Editing a minibinder against a Vibrio phage late control protein

The starting design is a 64-residue minibinder of helices and strands, with no reliably predicted way of sitting on its target, phage late control gene D protein (GPD) from Vibrio. All structures and outcomes here come from computation, and none has been checked by experiment.

Target: MKQQTYIELFEHETQQVDQPACFSRFGRVVDFNKATNSVRINFADNPLEQPIWARLERHFEASELKLSVDNQARCWVEFVNQDLTLPVVTEIYFGVSGDGKELILSVDKLTVETSNELAIISGNAETHYRGKEGSVTTDAEHVTSKASVAQKILGGTIAIN

Starting binder: PRELARRLKELGATDVIFLPGFVVVEYMVKGKLYFANIPAKGKSVDEVVEIAKRKIAKVKEYNQ

A model of the two together, with the target as the first chain:
């Protein structure tokens, strides 16, 4: 290790303006295998031109891995001895997707808490929680509320037009 | 094929996964499971085994 690593580092530093870099980079998680603690990833300049398998540096729960695959989560990819075919994933980032296409949440419980307001908006359809006013407003061209067994509408006053 | 998996297991692979165009070799180094993704399209068994040998050696050296 010591002699080989020193030679490779020295050569890297002295040789290359135009040689393709094998630096650590972001990748995307596309599959997982919890039995082997591994993920299938893609990353820029992948020499195999398809997603390849990488070891996970730390333990992840199966639910975390499923979340990462469902959202094609970004990950940090390092390469053993400057070899793009020997990837190791050191971290998976569970933030909201940067490309804006889709977020998938598959959890046993989801709690959303805000101090002032929460708005859920899809084009011209929205539901708005305003905590200071104590109000919930739904505004859309069409609103359907259906219960297969019982539906209750309770309030001090109820206006139906 | 069967012969390639056998020879890779002789190199120390704990498992071998065949995918379109490449082979994934799983092996242990100092208690950690590593993966070598080896291009296999257009390569003989001997060529793939030699590439695997070199990649396993890289990881062993890295972990010394």
């Amino acid at each position: 290790m010591k002699q080989q690593t020193y030679i490779e580092l020295f050569e890297h530093e002295t040789q290359q303006v135009d040689q393709p870099a094998c630096f650590s980079r972001f990748g995307r998680v596309v599959d997982f295998n919890k039995a082997t603690n591994s993920v299938r990833i893609n990353f820029a300049d992948n020499p195999l031109e398809q997603p390849i398998w990488a070891r996970l540096e730390r333990h992840f729960e199966a639910s975390e891995l499923k979340l990462s695959v469902d959202n094609q989560a970004r990950c940090w990819v390092e390469f053993v001895n400057q070899d793009l075919t020997l990837p190791v994933v050191t971290e998976i980032y569970f933030g909201v997707s940067g490309d804006g296409k889709e977020l998938i949440l598959s959890v046993d419980k989801l709690t959303v808490e805000t101090s002032n307001e929460l708005a859920i908006i899809s084009g011209n359809a929205e539901t708005h929680y305003r905590g200071k006013e104590g109000s919930v407003t739904t505004d859309a061209e069409h609103v359907t509320s259906k219960a297969s067994v019982a539906q209750k509408i309770l309030g001090g006053t109820i206006a139906i037009n | 094929p069967r012969e390639l998996a056998r020879r890779l297991k002789e190199l120390g692979a704990t498992d071998v996964i065949f995918l379109p165009g490449f082979v994934v070799v799983e092996y242990m180094v100092k208690g950690k499971l590593y993966f070598a993704n080896i291009p296999a399209k257009g390569k003989s068994v001997d060529e793939v085994v030699e590439i695997a040998k070199r990649k396993i050696a890289k990881v062993k050296e890295y972990n010394q």

Each mutant edits the binder and is compared with the incumbent, the best design so far.

If p.Tyr27Leu+p.Phe35Gly is introduced in the second and third strands, where no contacts can yet be assigned, does predicted binding go down? Yes, it drops. The mutant also lacks a reliable pose, so contacts cannot explain why.

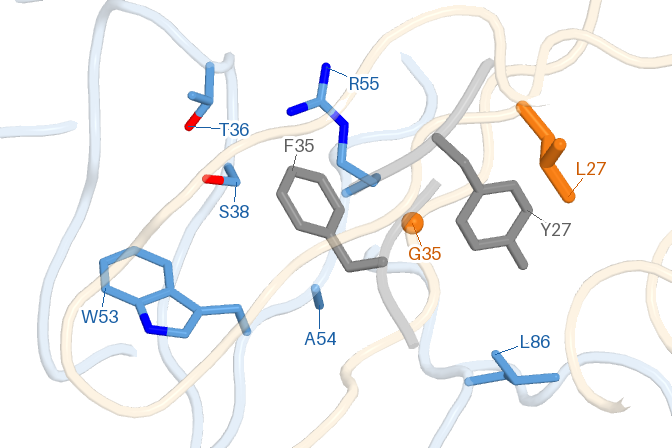
The p.Tyr27Leu+p.Phe35Gly sites with target Thr36, Trp53 and Arg55, with old side chains gray, new ones orange and target residues blue. Dashes in these pictures mark polar contacts in a single prediction; the text follows the consensus of the predictions, so the two can differ.

Would p.Gln64Met, at the binder's tail and with no known partner, give a better binder? No, a predicted equivalent, still without a settled placement.

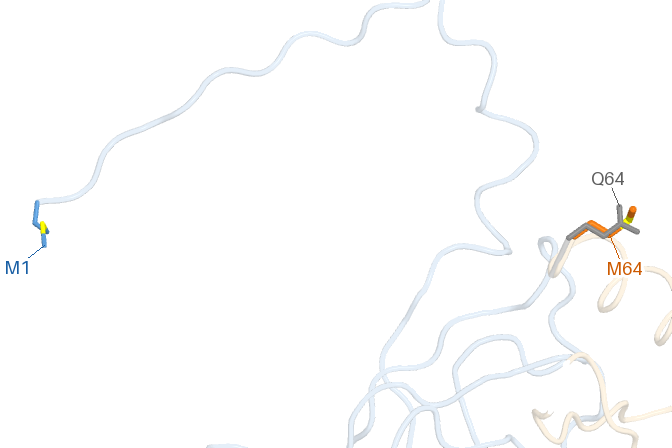
The p.Gln64Met edit with target Met1.

How does p.Glu61Leu rate, at a second-helix position with no established contacts? Most likely harmful to predicted binding. Docking stays uncertain, leaving the cause open.

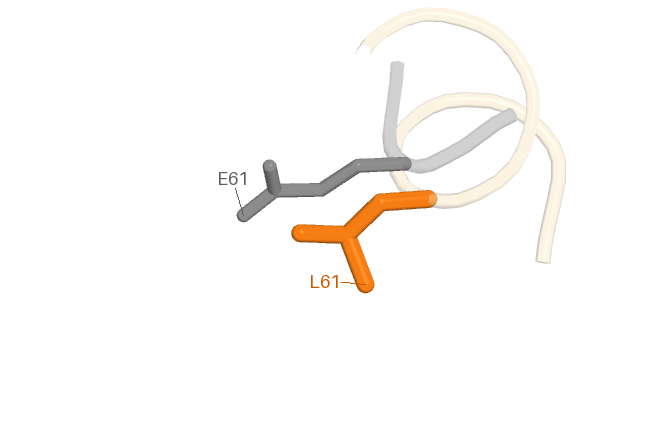
The p.Glu61Leu edit, old binder laid onto the new pose, with no target residue close enough to draw.

Would p.Tyr34Trp, enlarging a third-strand ring with no assigned partner, change binding? No, the prediction is essentially the same, and the pose remains unresolved.

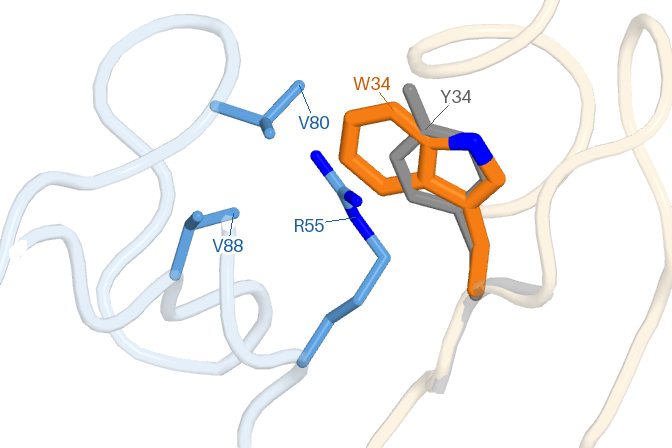
The p.Tyr34Trp edit, old binder laid onto the new pose, with target Arg55, Val80 and Val88.

Does p.Phe22Met, at a second-strand position without defined contacts, reduce affinity? No, predicted affinity rises, and a credible pose appears. Met22 rests against target Leu48, Gln50 and Ile52, where its flexible, nonpolar chain may fit better than phenylalanine. This mutant becomes the incumbent.

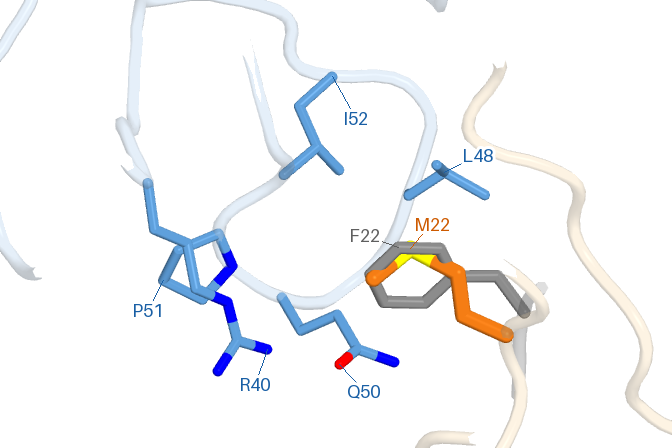
The p.Phe22Met edit with target Leu48, Gln50 and Ile52.

Is p.Leu19Ile+p.Lys55Leu a gain, a loss or neutral? First-strand Leu19 grazes target Arg40, Gln50 and Trp53. Second-helix Lys55 forms a salt bridge to target Asp83, hydrogen-bonds to Thr85 and leans on Leu86. The pair is a predicted loss, and the pose becomes unreliable. Leucine cannot make lysine's polar bonds, a plausible cause, though neither edit is isolated.

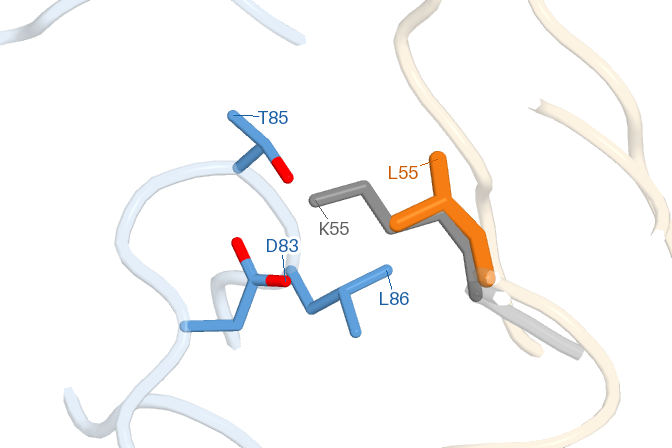
The p.Lys55Leu edit with target Asp83, Thr85 and Leu86.

If p.Glu61Asn shortens and neutralizes a residue that brushes target Asn81, does modelled binding go down? Yes, it drops, and the pose is lost. Both replacements tried here remove the negative charge, which may matter, but so light a contact explains little.

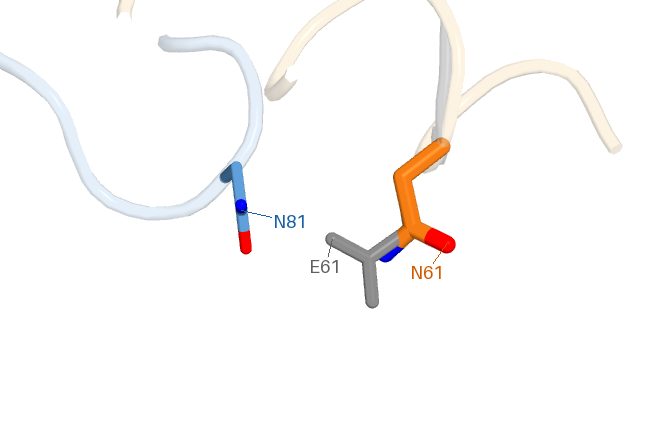
The p.Glu61Asn edit with target Asn81.

Would p.Leu19Glu+p.Lys41Arg give a better binder? Leu19 only skims target Arg40, Gln50 and Trp53, and Lys41, in a binder loop, has no lasting contact. Yes, the prediction improves. Glu19 forms a salt bridge with target Arg40, while the binder's Arg41 still finds no partner. The charge pairing is the likelier reason, although the edits are not separated. Both pass into the new incumbent.

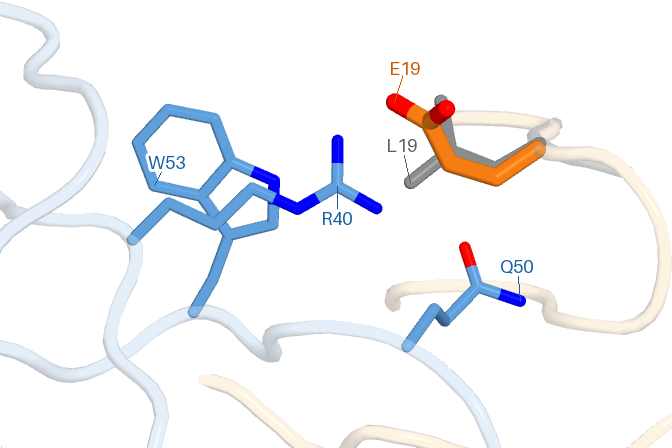
The p.Leu19Glu edit with target Arg40, Gln50 and Trp53.

How does p.Leu33Pro+p.Lys55Leu rate, given that third-strand Leu33 lies against target Thr36 and Lys55 engages target Asp83, Thr85 and Leu86? It is predicted to be very harmful, with no dependable pose left. Proline may distort the strand while leucine forfeits the salt bridge, and their shares cannot be separated.

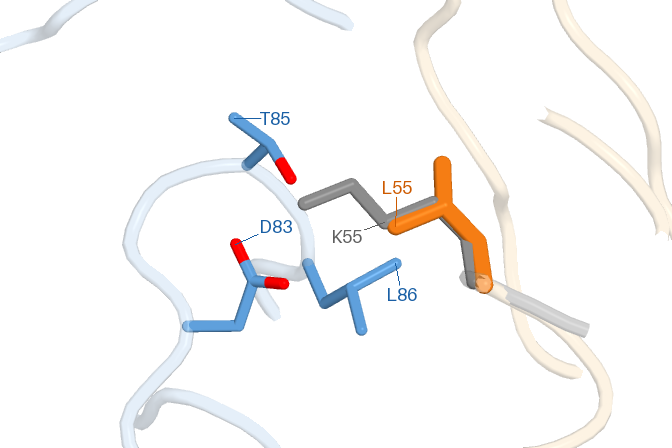
The p.Lys55Leu edit with target Asp83, Thr85 and Leu86.

Would p.Lys58Arg change binding, when this second-helix lysine pairs with target Asp83 and touches Leu86? Yes, predicted binding is far weaker, and the placement becomes uncertain. Charge is preserved, so arginine's broader, longer side chain may be what fits poorly.

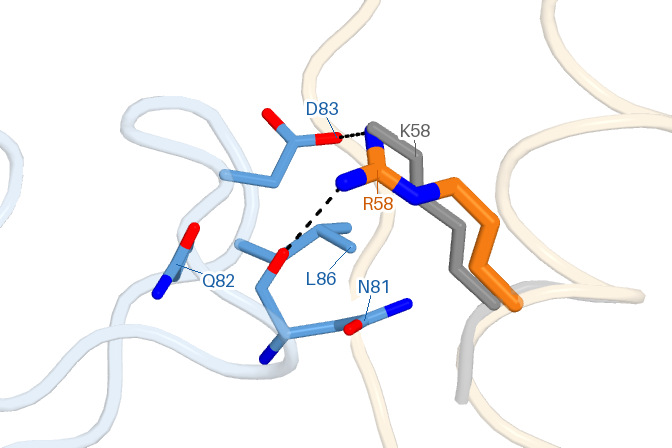
The p.Lys58Arg edit with target Asn81, Asp83 and Leu86.

Does p.Met22Tyr, replacing the methionine against target Leu48, Gln50 and Ile52, reduce affinity? No, predicted affinity seems steady. Tyr22 keeps those contacts and hydrogen-bonds to target Arg40 and the Pro51 backbone, while binder Glu19 bonds to target Trp53. A ring is thus tolerated, perhaps helped by the hydroxyl that phenylalanine lacks. The incumbent keeps Met22.

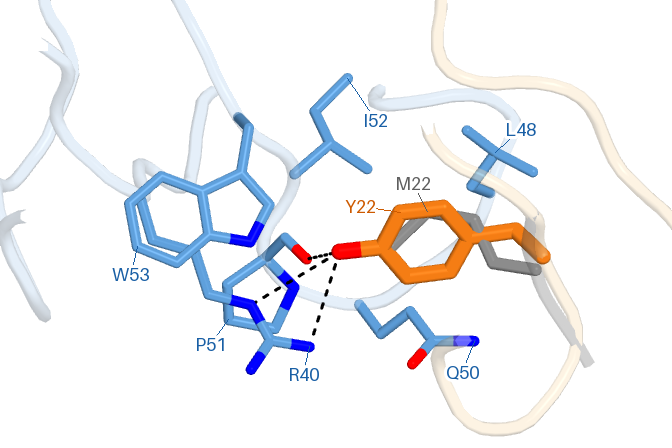
The p.Met22Tyr edit with target Arg40, Leu48, Gln50, Pro51 and Ile52.

Is p.Glu26Leu+p.Lys32Glu a gain, a loss or neutral? Second-strand Glu26 just reaches target Thr36, and third-strand Lys32 lies against target Arg55 despite their like charges. It is a predicted loss, even though Leu26 settles onto Thr36 and Glu32 forms a salt bridge with Arg55. These favorable-looking contacts do not explain the result.

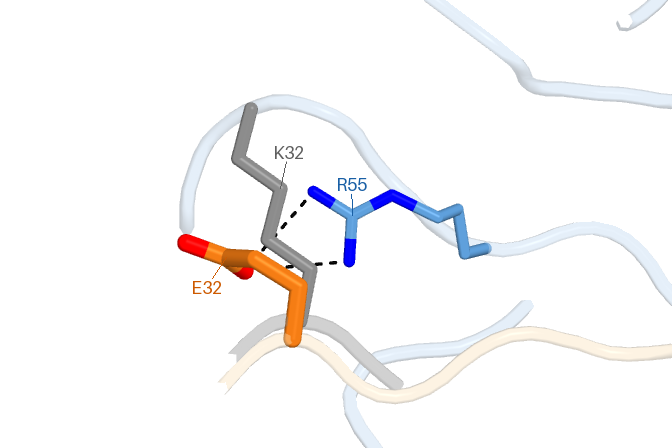
The p.Lys32Glu edit with target Arg55.

If p.Pro20Ile+p.Tyr34Asn is introduced, does modelled binding go down? Pro20, in a loop, makes a backbone hydrogen bond to target Gln50, and Tyr34 rests on target Arg55. Yes, it drops. Ile20 keeps the bond, Asn34 hydrogen-bonds to Arg55, and binder Lys32 shifts from Arg55 to target Glu57. However, binder Phe35 leaves target Thr36, and binder Asn37 loses its backbone pairing with target Thr85. Either edit may have unsettled the third strand.

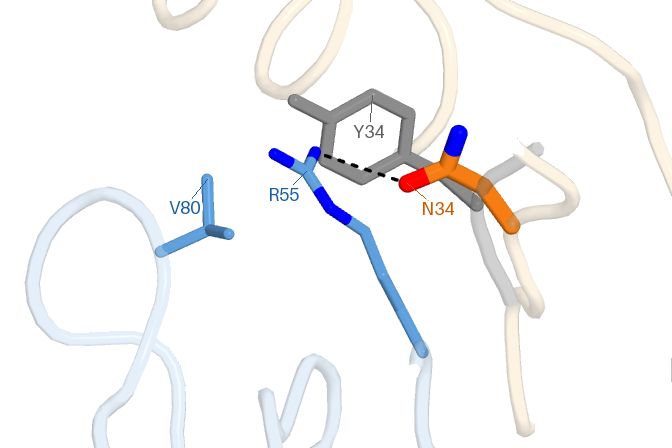
The p.Tyr34Asn edit with target Arg55 and Val80.

Would p.Ala36Leu give a better binder, when this third-strand alanine scarcely reaches target Thr85 and Leu86? Yes, a far better one by prediction. Leu36 packs against target Leu86, and binder Tyr34 gains target Val88, although binder Val59 loses target Val80 and Leu86. The larger nonpolar side chain probably fills space that alanine leaves empty. This mutant becomes the incumbent.

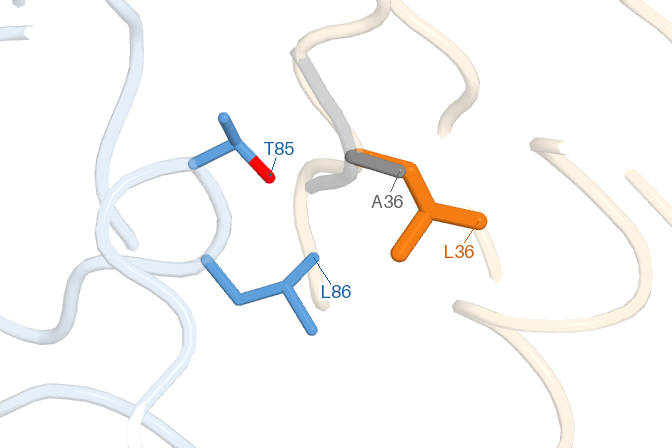
The p.Ala36Leu edit with target Thr85 and Leu86.

How does p.Tyr34Leu rate, now that the tyrosine spans target Arg55, Val80 and Val88? Very harmful, in the prediction. Leu34 retains only Val80, and binder Lys55 and Lys58 lose packing around target Asn81, Asp83 and Leu86. New contacts from binder Leu33 and Tyr62 do not compensate. A broad ring seems needed to cover this patch.

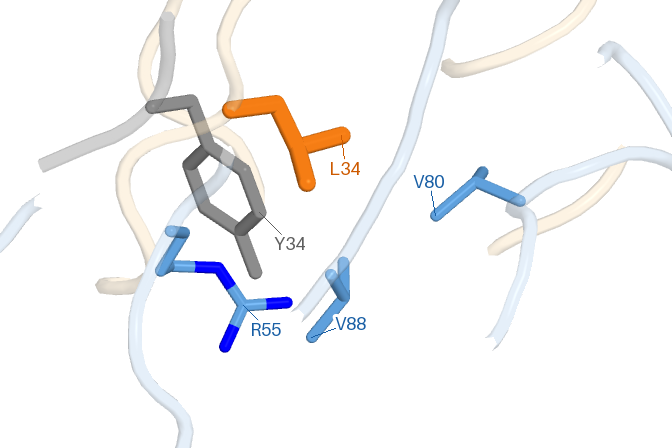
The p.Tyr34Leu edit with target Arg55, Val80 and Val88.

Would p.Met22Tyr+p.Leu33Pro change binding, with Met22 on target Leu48, Gln50 and Ile52 and Leu33 on target Thr36? Yes, computed binding is much weaker. Tyr22 repeats its earlier contacts and adds target Trp53. Pro33 trades Thr36 for a backbone hydrogen bond to target Arg55, and binder Tyr34 loses target Val88. Since p.Met22Tyr alone is neutral in an earlier incumbent, suspicion falls on proline, which suits strands poorly.

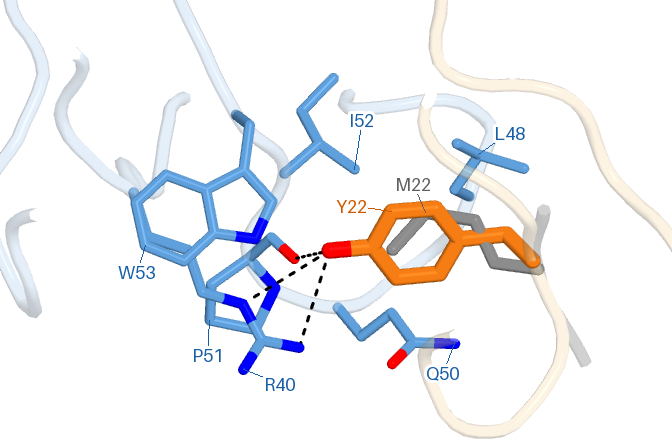
The p.Met22Tyr edit with target Arg40, Leu48, Gln50, Ile52 and Trp53.

Does p.Leu33Ala+p.Tyr34Phe reduce affinity, where Leu33 meets target Thr36 and Tyr34 covers target Arg55, Val80 and Val88? Yes, predicted affinity decreases. Phe34 preserves the ring's contacts, while Ala33 gives up Thr36 and makes a backbone hydrogen bond to Arg55. The lost packing may be responsible, but the missing tyrosine hydroxyl cannot be ruled out.

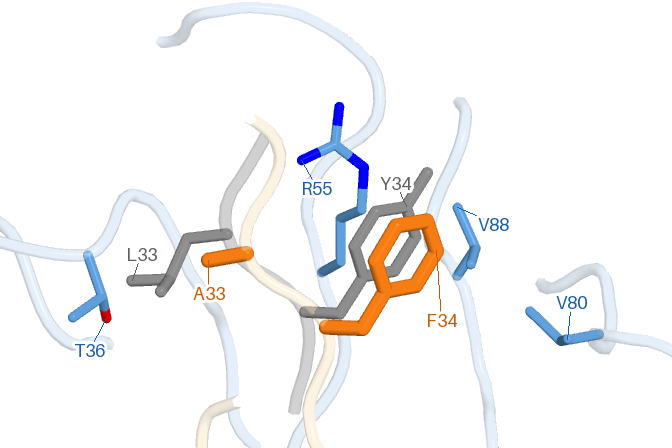
The p.Leu33Ala+p.Tyr34Phe edits with target Thr36, Arg55, Val80 and Val88.

Is p.Phe35Gly a gain, a loss or neutral, given that the ring nestles among target Thr36, Ser38, Trp53, Ala54 and Arg55? It is a large predicted loss. Gly35 only brushes target Trp53 and Leu86, binder Tyr34 loses target Val88, and binder Asn37 loses its backbone pairing with target Thr85. Glycine probably both empties the site and loosens the strand.

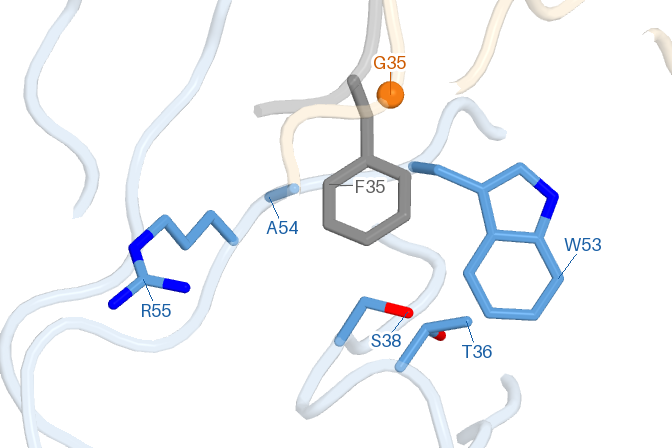
The p.Phe35Gly edit with target Thr36, Ser38, Trp53, Ala54 and Arg55.

If p.Val24Ala trims a second-strand residue resting on target Trp53, does predicted binding go down? No, it holds steady. Ala24 still touches Trp53, and binder Ile17 joins it, perhaps offsetting the smaller side chain. Binder Glu19 also packs against target Arg40, while Phe35 loses target Thr36. The incumbent keeps Val24.

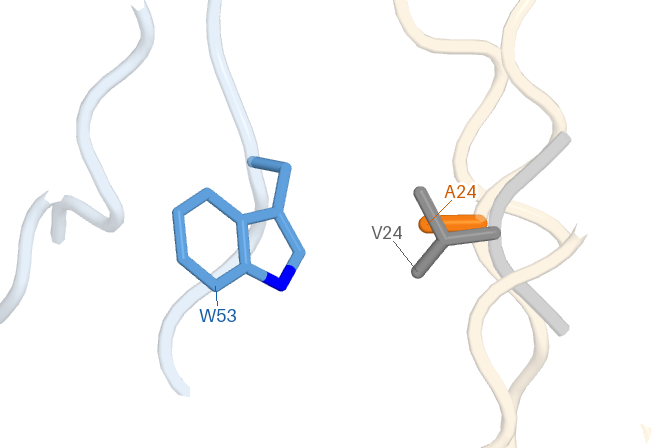
The p.Val24Ala edit with target Trp53.

The best design overall carries p.Leu19Glu+p.Phe22Met+p.Ala36Leu+p.Lys41Arg. It has a confidently modelled interface and is predicted to bind far better than the start.

Final binder: PRELARRLKELGATDVIFEPGMVVVEYMVKGKLYFLNIPARGKSVDEVVEIAKRKIAKVKEYNQ

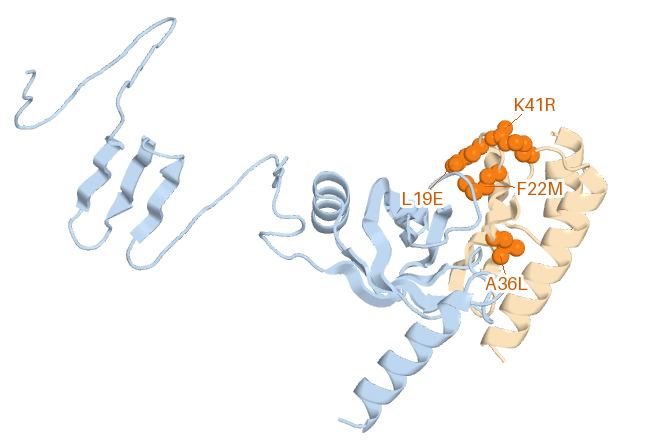
The final complex, target pale blue and binder pale orange, with side chains that differ from the start as orange spheres.

For this target, the predictions favor a binder whose third strand carries large nonpolar side chains: Tyr34 across target Arg55, Val80 and Val88, Phe35 beside target Trp53, Leu36 against target Leu86, and probably Leu33 on target Thr36. Binder Asn37 adds backbone pairing with target Thr85. Nearby, they favor methionine or tyrosine at binder position 22 against target Leu48, Gln50 and Ile52, and probably an acid at 19 facing target Arg40, while 24 accepts valine or alanine. On the second helix, they favor lysine at 58, and probably at 55, facing target Asp83, with Glu61 kept beside target Asn81.

The predictions argue against stripping the rings from binder positions 34 or 35, putting arginine at 58, and probably proline at 33 or leucine at 55. They also caution that an added salt bridge or hydrogen bond does not by itself make a better design.